# Minibinder variants against a DUF211 domain-containing protein

The target is a DUF211 domain-containing protein.

Target sequence: MAKVRRLVLDVLKPHQPTILDLAVKLGDLEGVDGTDLVLNEIDNKVENIKITLEGPEINFDEVAAVIQESGGSIHSIDKVSTGSSLVEEANTPQDISARWMR

Starting binder sequence: SLEELKQQYKQLLKNYKKAFARFKKYVADFKQAVKEGDKEEAEFSLTFAYLGAKLLGLLGKKMEERAEQIEEAAQ

Predicted complex (target, then binder):
Amino acid sequence: MAKVRRLVLDVLKPHQPTILDLAVKLGDLEGVDGTDLVLNEIDNKVENIKITLEGPEINFDEVAAVIQESGGSIHSIDKVSTGSSLVEEANTPQDISARWMR
Amino acid sequence: SLEELKQQYKQLLKNYKKAFARFKKYVADFKQAVKEGDKEEAEFSLTFAYLGAKLLGLLGKKMEERAEQIEEAAQ
Repeated sequence: MAKVRRLVLDVLKPHQPTILDLAVKLGDLEGVDGTDLVLNEIDNKVENIKITLEGPEINFDEVAAVIQESGGSIHSIDKVSTGSSLVEEANTPQDISARWMR
Repeated sequence: SLEELKQQYKQLLKNYKKAFARFKKYVADFKQAVKEGDKEEAEFSLTFAYLGAKLLGLLGKKMEERAEQIEEAAQ
């Protein structure tokens, strides 16, 4: 299977823990070099956020576990960027292809 | 409340149906890529199908939990 280099998720979470707390936990995961969390909507009970993760090899199961432990739920995978397993040492523009989950 | 639980279940089901349609598409893309010997496309399609299957599992677990809560609330 190809290596996941970027993952964009649509997530619904309670107000606590904060976006900052979640960003720190996700950024600590092995295979994650950076995170970006954007608040899209807030209501009385929940927040709808977009989470972007980047790294050499993102593990979806570990990402999902952190989100679930924070009380969040993944509603969709909006974007996946991959690198070929045949080119394992480089994370360059030539090695990455981006596909939207349609 | 019971009404809130039912609404949450309906939303989960809607998301599940979307994810399932996407999953079926990527499985079909994988099969076609294998037939054509397109190794790069087969690898990408399998990765997307795999991730889709994991999302279906997460949504399914949430639906099961919500259904149990609905049964308890309705007695």

All structures here, and all verdicts on whether a mutation helps, harms or preserves binding, are computed rather than measured.

## The binding face of the binder's second helix

Binder Lys54, in helix 2, rests against target Phe60 and Asp61 and forms a salt bridge with the aspartate. What is the likely effect of Lys54Pro on the starting design, the initial baseline?

Result: Likely a large loss in binding. The variant cannot be placed reliably on the target. Proline removes the positive charge and tends to break helices, and either effect could be responsible.

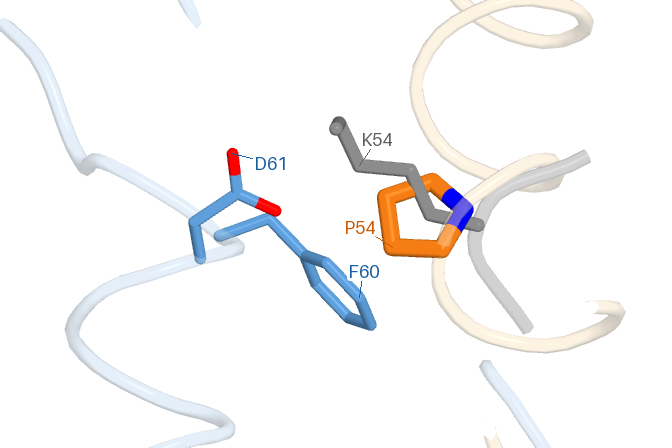
Lys54Pro overlaid on the baseline's pose near target Phe60 and Asp61, with the old side chain gray, the new one orange and target residues blue. The close-ups each come from a single predicted structure, whose polar contacts are dashed; the description keeps to bonds found in a majority of the models.

Consider Lys54Glu, which replaces the same salt-bridging lysine. Does it raise, lower or preserve binding?

Result: It lowers predicted binding sharply, again leaving no dependable bound structure. Glutamate suits a helix but would put a negative charge beside target Asp61. Together, the two variants suggest that the lysine side chain itself matters, and Lys54 stays.

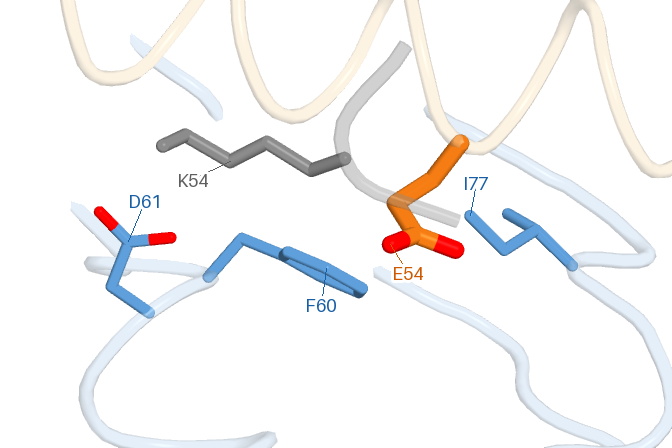
Lys54Glu with target Phe60, Asp61 and Ile77.

Binder Phe48, in helix 2, lies against target Val80 on a strand and Arg99 in the C-terminal tail. Does Phe48Val weaken or strengthen the binder's grip?

Result: It greatly strengthens the predicted grip, and this variant becomes the baseline. Val48 keeps the contact with target Val80 and meets Met101 in place of Arg99. Elsewhere, binder Arg22 gains a hydrogen bond to the backbone of target Ile77, while binder Phe44 loses contact with target Ala2 and Ser97. The smaller hydrophobic side chain may let the tail settle more comfortably against the binder.

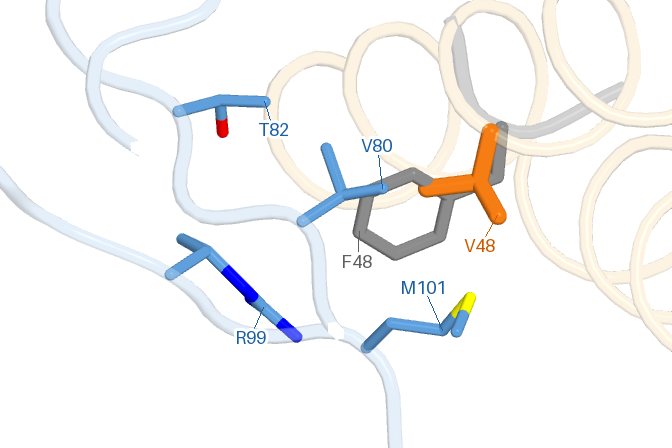
Phe48Val with target Val80, Thr82, Arg99 and Met101.

Binder Lys62, farther along helix 2, only grazes target Ser73. Were the binder to carry Lys62Glu, how would it fare relative to the baseline?

Result: Likely on par with it, and the mutation is not kept. Glu62 forms a hydrogen bond with target Ser73. At the rim of an interface, such a bond probably offers little over bonding to water.

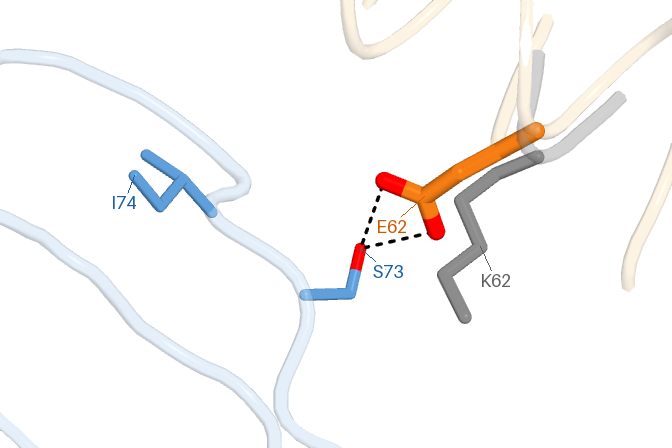
Lys62Glu with target Ser73 and Ile74.

## The target's N-terminus and the neighboring surface

Binder Leu46, in helix 2, leans on target Met1. Should the Leu46Ala variant be considered a downgrade from the baseline?

Result: Yes, a predicted downgrade, so Leu46 stays. Ala46 hardly reaches the methionine. Alanine is a good helix former, so the cost more plausibly comes from lost hydrophobic contact than from a disturbed fold.

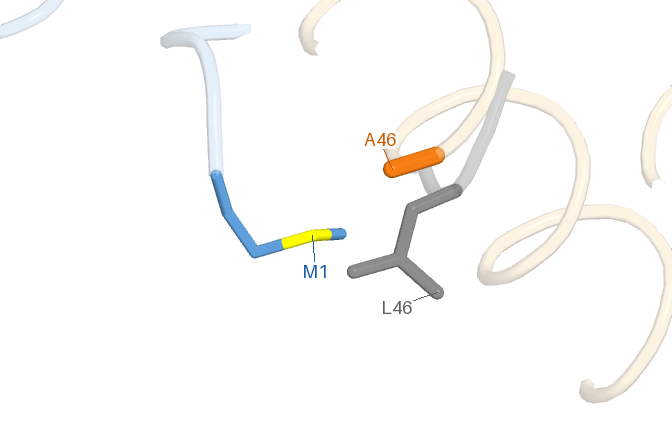
Leu46Ala with target Met1.

Binder Leu51, in the middle of helix 2, contacts both Phe60 on a target helix and Val80 on a target strand. How would binding shift if the binder took on Leu51Asn?

Result: It would likely weaken a great deal, and no trustworthy pose emerges. Asparagine is polar, and burying its amide between hydrophobic side chains would presumably strip away water without supplying new hydrogen bonds.

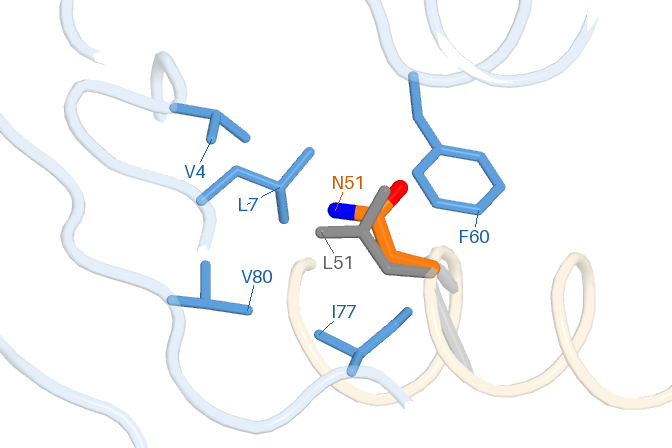
Leu51Asn overlaid on the baseline's pose, with target Val4, Leu7, Phe60, Ile77 and Val80.

Binder Thr47, in helix 2, forms a hydrogen bond with the backbone of target Ala2. What is the likely effect of Thr47Val?

Result: Likely a loss in binding, so Thr47 stays. Val47 fits against target Met1, Ala2 and Thr82, but the hydrogen bond is gone. Valine has nearly the shape of threonine, with a methyl replacing the hydroxyl, which suggests that the bond is worth more here than added nonpolar contact.

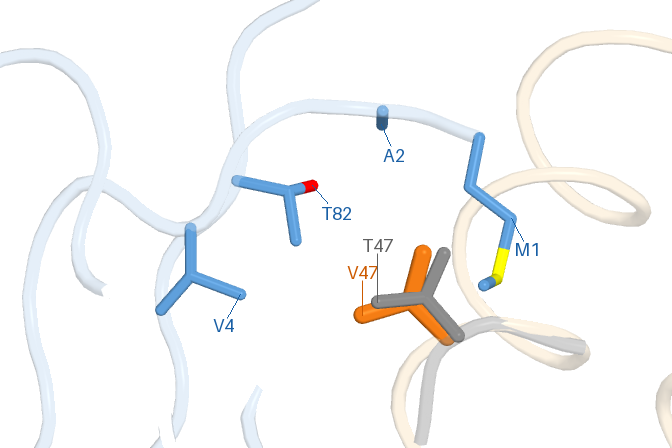
Thr47Val with target Met1, Ala2, Val4 and Thr82.

Consider Glu43Asp, near the start of helix 2, where the binder's glutamate lies along target Met1 and Ala2. Does it raise, lower or preserve binding?

Result: It is predicted to preserve binding, and the baseline is unchanged. The shorter Asp43 keeps the negative charge but only brushes target Met1, Ala2 and Ser85. Close packing at this position appears to contribute little.

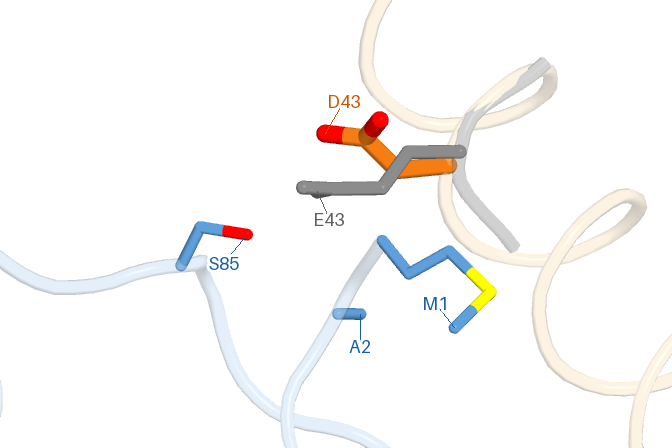
Glu43Asp with target Met1, Ala2 and Ser85.

## Around target Ile77 and Phe60

Binder Arg22 reaches from helix 1 to form a hydrogen bond with the backbone of target Ile77. Does Arg22Lys weaken or strengthen the grip?

Result: Neither, as the modelled grip is essentially unchanged, and Arg22 is retained. Lys22 loses the bond and makes only glancing contact with target Ile77 and Met101. The bond therefore seems dispensable, at least while the side chain remains long and positive.

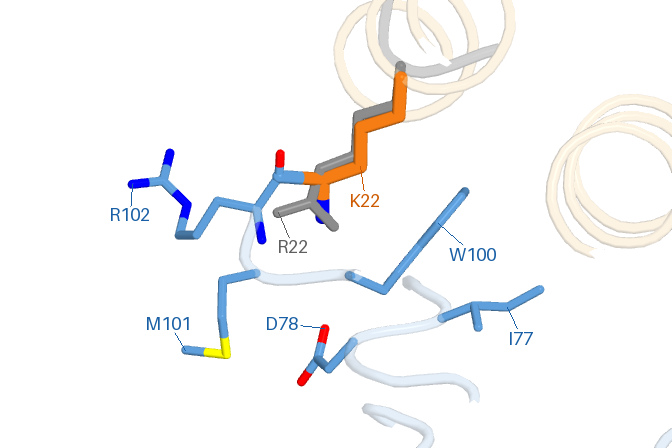
Arg22Lys with target Ile77, Asp78, Trp100, Met101 and Arg102.

Binder Leu55, in helix 2, nestles against Ile74, Ser76 and Ile77 on a target strand. Were the binder to carry Leu55Tyr, how would it fare?

Result: Likely far worse than the baseline, with no reliable placement on the target. Tyrosine's large, rigid ring and polar tip may not fit the space that leucine fills between helix and strand.

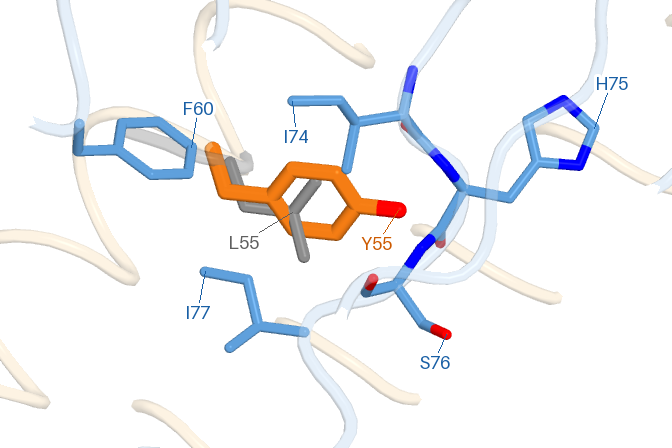
Leu55Tyr overlaid on the baseline's pose, with target Phe60, Ile74, His75, Ser76 and Ile77.

Leu55Gln replaces the same strand-facing leucine with a flexible polar residue. Should this variant be considered a downgrade?

Result: Yes, a large predicted downgrade. Gln55 touches target Ile74 and Ile77 and forms hydrogen bonds with the backbone of Ile74 and His75, while binder Asn15 loses its hydrogen bond to target His75. The new bonds apparently fail to repay the cost of burying an amide. Both variants point to a need for a moderately sized hydrophobic residue, and Leu55 stays.

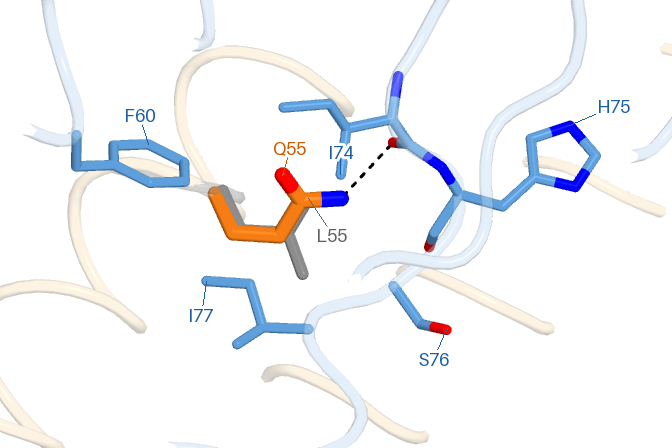
Leu55Gln with target Phe60, Ile74, His75, Ser76 and Ile77.

Binder Leu51 still sits against target Phe60 and Val80. How would binding shift with Leu51Phe?

Result: It would likely weaken severely, and the bound arrangement becomes uncertain. Phenylalanine is hydrophobic, but its ring probably crowds the site. Since asparagine also fares badly, this position seems to depend on leucine's shape as well as its nonpolar character.

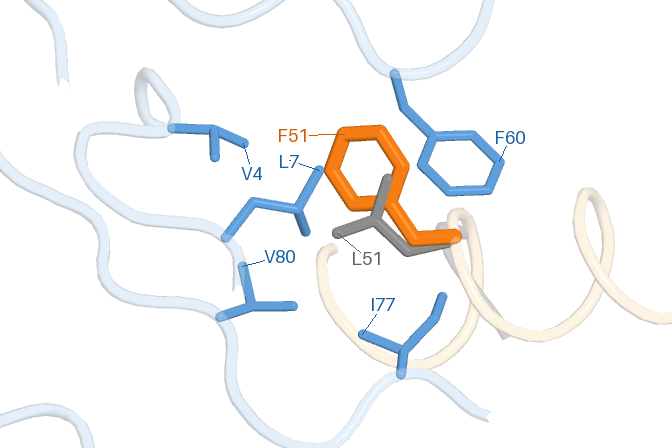
Leu51Phe overlaid on the baseline's pose, with target Val4, Leu7, Phe60, Ile77 and Val80.

Binder Leu58, a helical turn beyond Leu55, presses against target Phe60. What is the likely effect of Leu58Ser?

Result: Likely a large loss in binding, so Leu58 stays. Ser58 makes no consistent contact with the target. Small and polar, it probably leaves part of the phenylalanine ring uncovered.

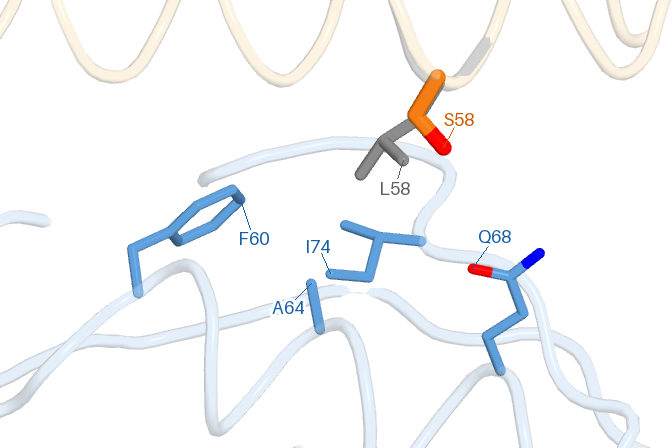
Leu58Ser with target Phe60, Ala64, Gln68 and Ile74.

Consider Leu59Arg, at a helix 2 position where the binder only skims target Ile74 and His75. Does it raise, lower or preserve binding?

Result: It greatly lowers predicted binding, and Leu59 stays. Arg59 lies against target His75 and forms a hydrogen bond with its backbone, while binder Arg22 trades its bond to target Ile77 for contact with Met101. These contacts do not explain so large a drop. Possibly the leucine supports the binder's own fold, or the charge is costly to bury.

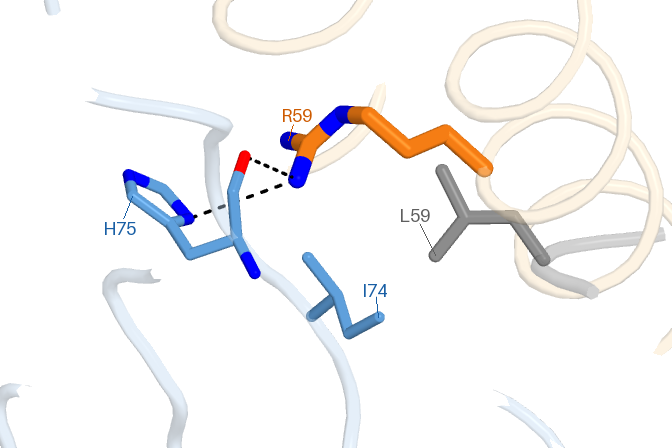
Leu59Arg with target Ile74 and His75.

## Beside the target's C-terminal tail

Binder Phe44, early in helix 2, contacts target Thr82 on a strand and Arg99 and Trp100 in the tail. Does Phe44Leu weaken or strengthen the grip?

Result: It weakens the predicted grip, so Phe44 stays. Leu44 still meets target Thr82 and Arg99 but touches Ser97 instead of Trp100. Binder Arg22 also gives up its bond to target Ile77, bonding to the backbone of Trp100 and Met101 and resting against the methionine. A flat aromatic ring may support the tail's arginine and tryptophan better than leucine can.

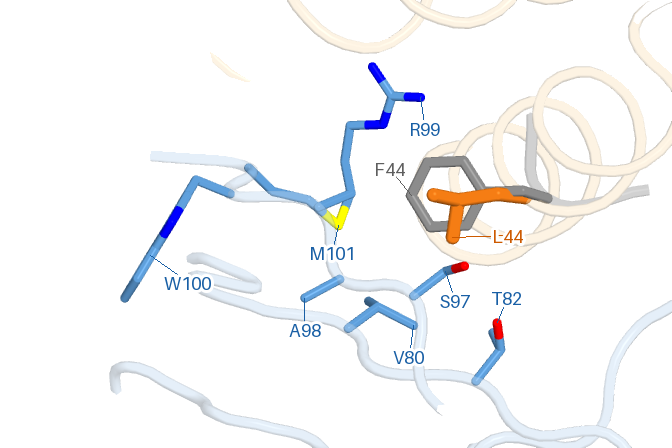
Phe44Leu with target Val80, Thr82 and Ser97 through Met101.

Binder Gly52, in the middle of helix 2, makes only faint contact with target Ile77. Were the binder to carry Gly52His, how would it fare relative to the baseline?

Result: Likely better, and this variant becomes the baseline. His52 fits against target Ile77 and Met101, and binder Arg22 and Phe44 both gain contact with that methionine. The ring probably fills space that glycine leaves empty, and replacing glycine may also steady the helix.

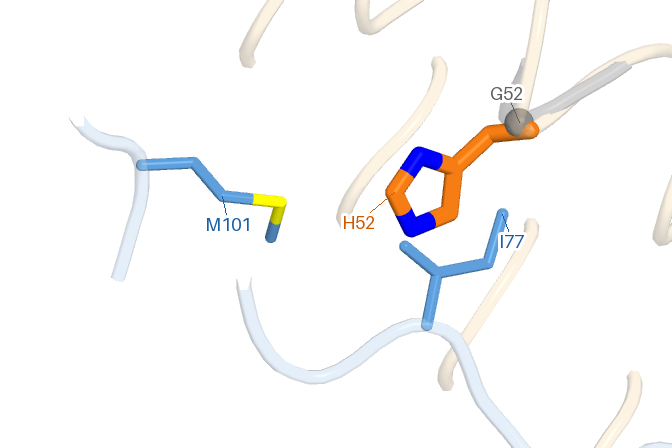
Gly52His with target Ile77 and Met101.

## The whole interface

The best design in the series carries Phe48Val and Gly52His, and its predicted binding is far better than that of the starting design.

Final binder sequence: SLEELKQQYKQLLKNYKKAFARFKKYVADFKQAVKEGDKEEAEFSLTVAYLHAKLLGLLGKKMEERAEQIEEAAQ

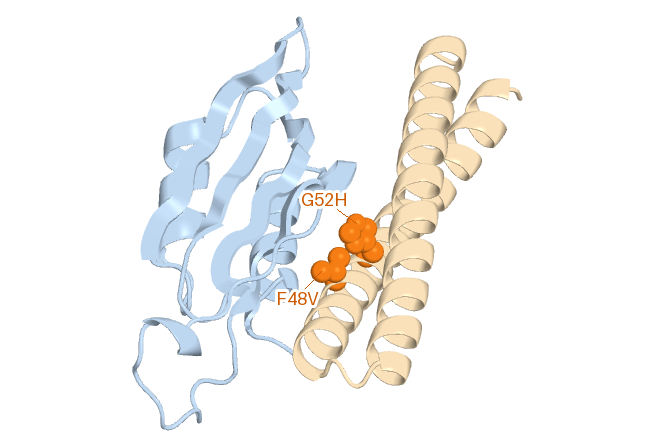
The final complex, with the target pale blue, the binder pale orange and the changed side chains, Val48 and His52, as orange spheres.

The predictions favor a binder whose second helix lays Leu51, Leu55 and Leu58 across the hydrophobic surface formed by target Phe60, Ile74, Ile77 and Val80. Polar replacements are strongly disfavored at all three positions, as are the aromatic rings tried at 51 and 55. Alongside them, the predictions favor a positive Lys54 facing target Asp61, with proline and glutamate best avoided, and leucine over arginine at binder position 59.

At the target's N-terminus, the preferred binder residues are Leu46, long enough to cover target Met1, and Thr47, whose hydroxyl can bond to the backbone of target Ala2. Near the tail, the preferred size depends on the position: an aromatic ring at 44, compact valine at 48 and histidine rather than glycine at 52. All three contact target Met101 in the final model.

Binder positions 22 and 43 tolerate conservative mutations, and 62 tolerates a charge reversal. New hydrogen bonds at 55, 59 and 62 come with no predicted gain, so the predictions favor preserving well-fitted hydrophobic contact over adding polar bonds.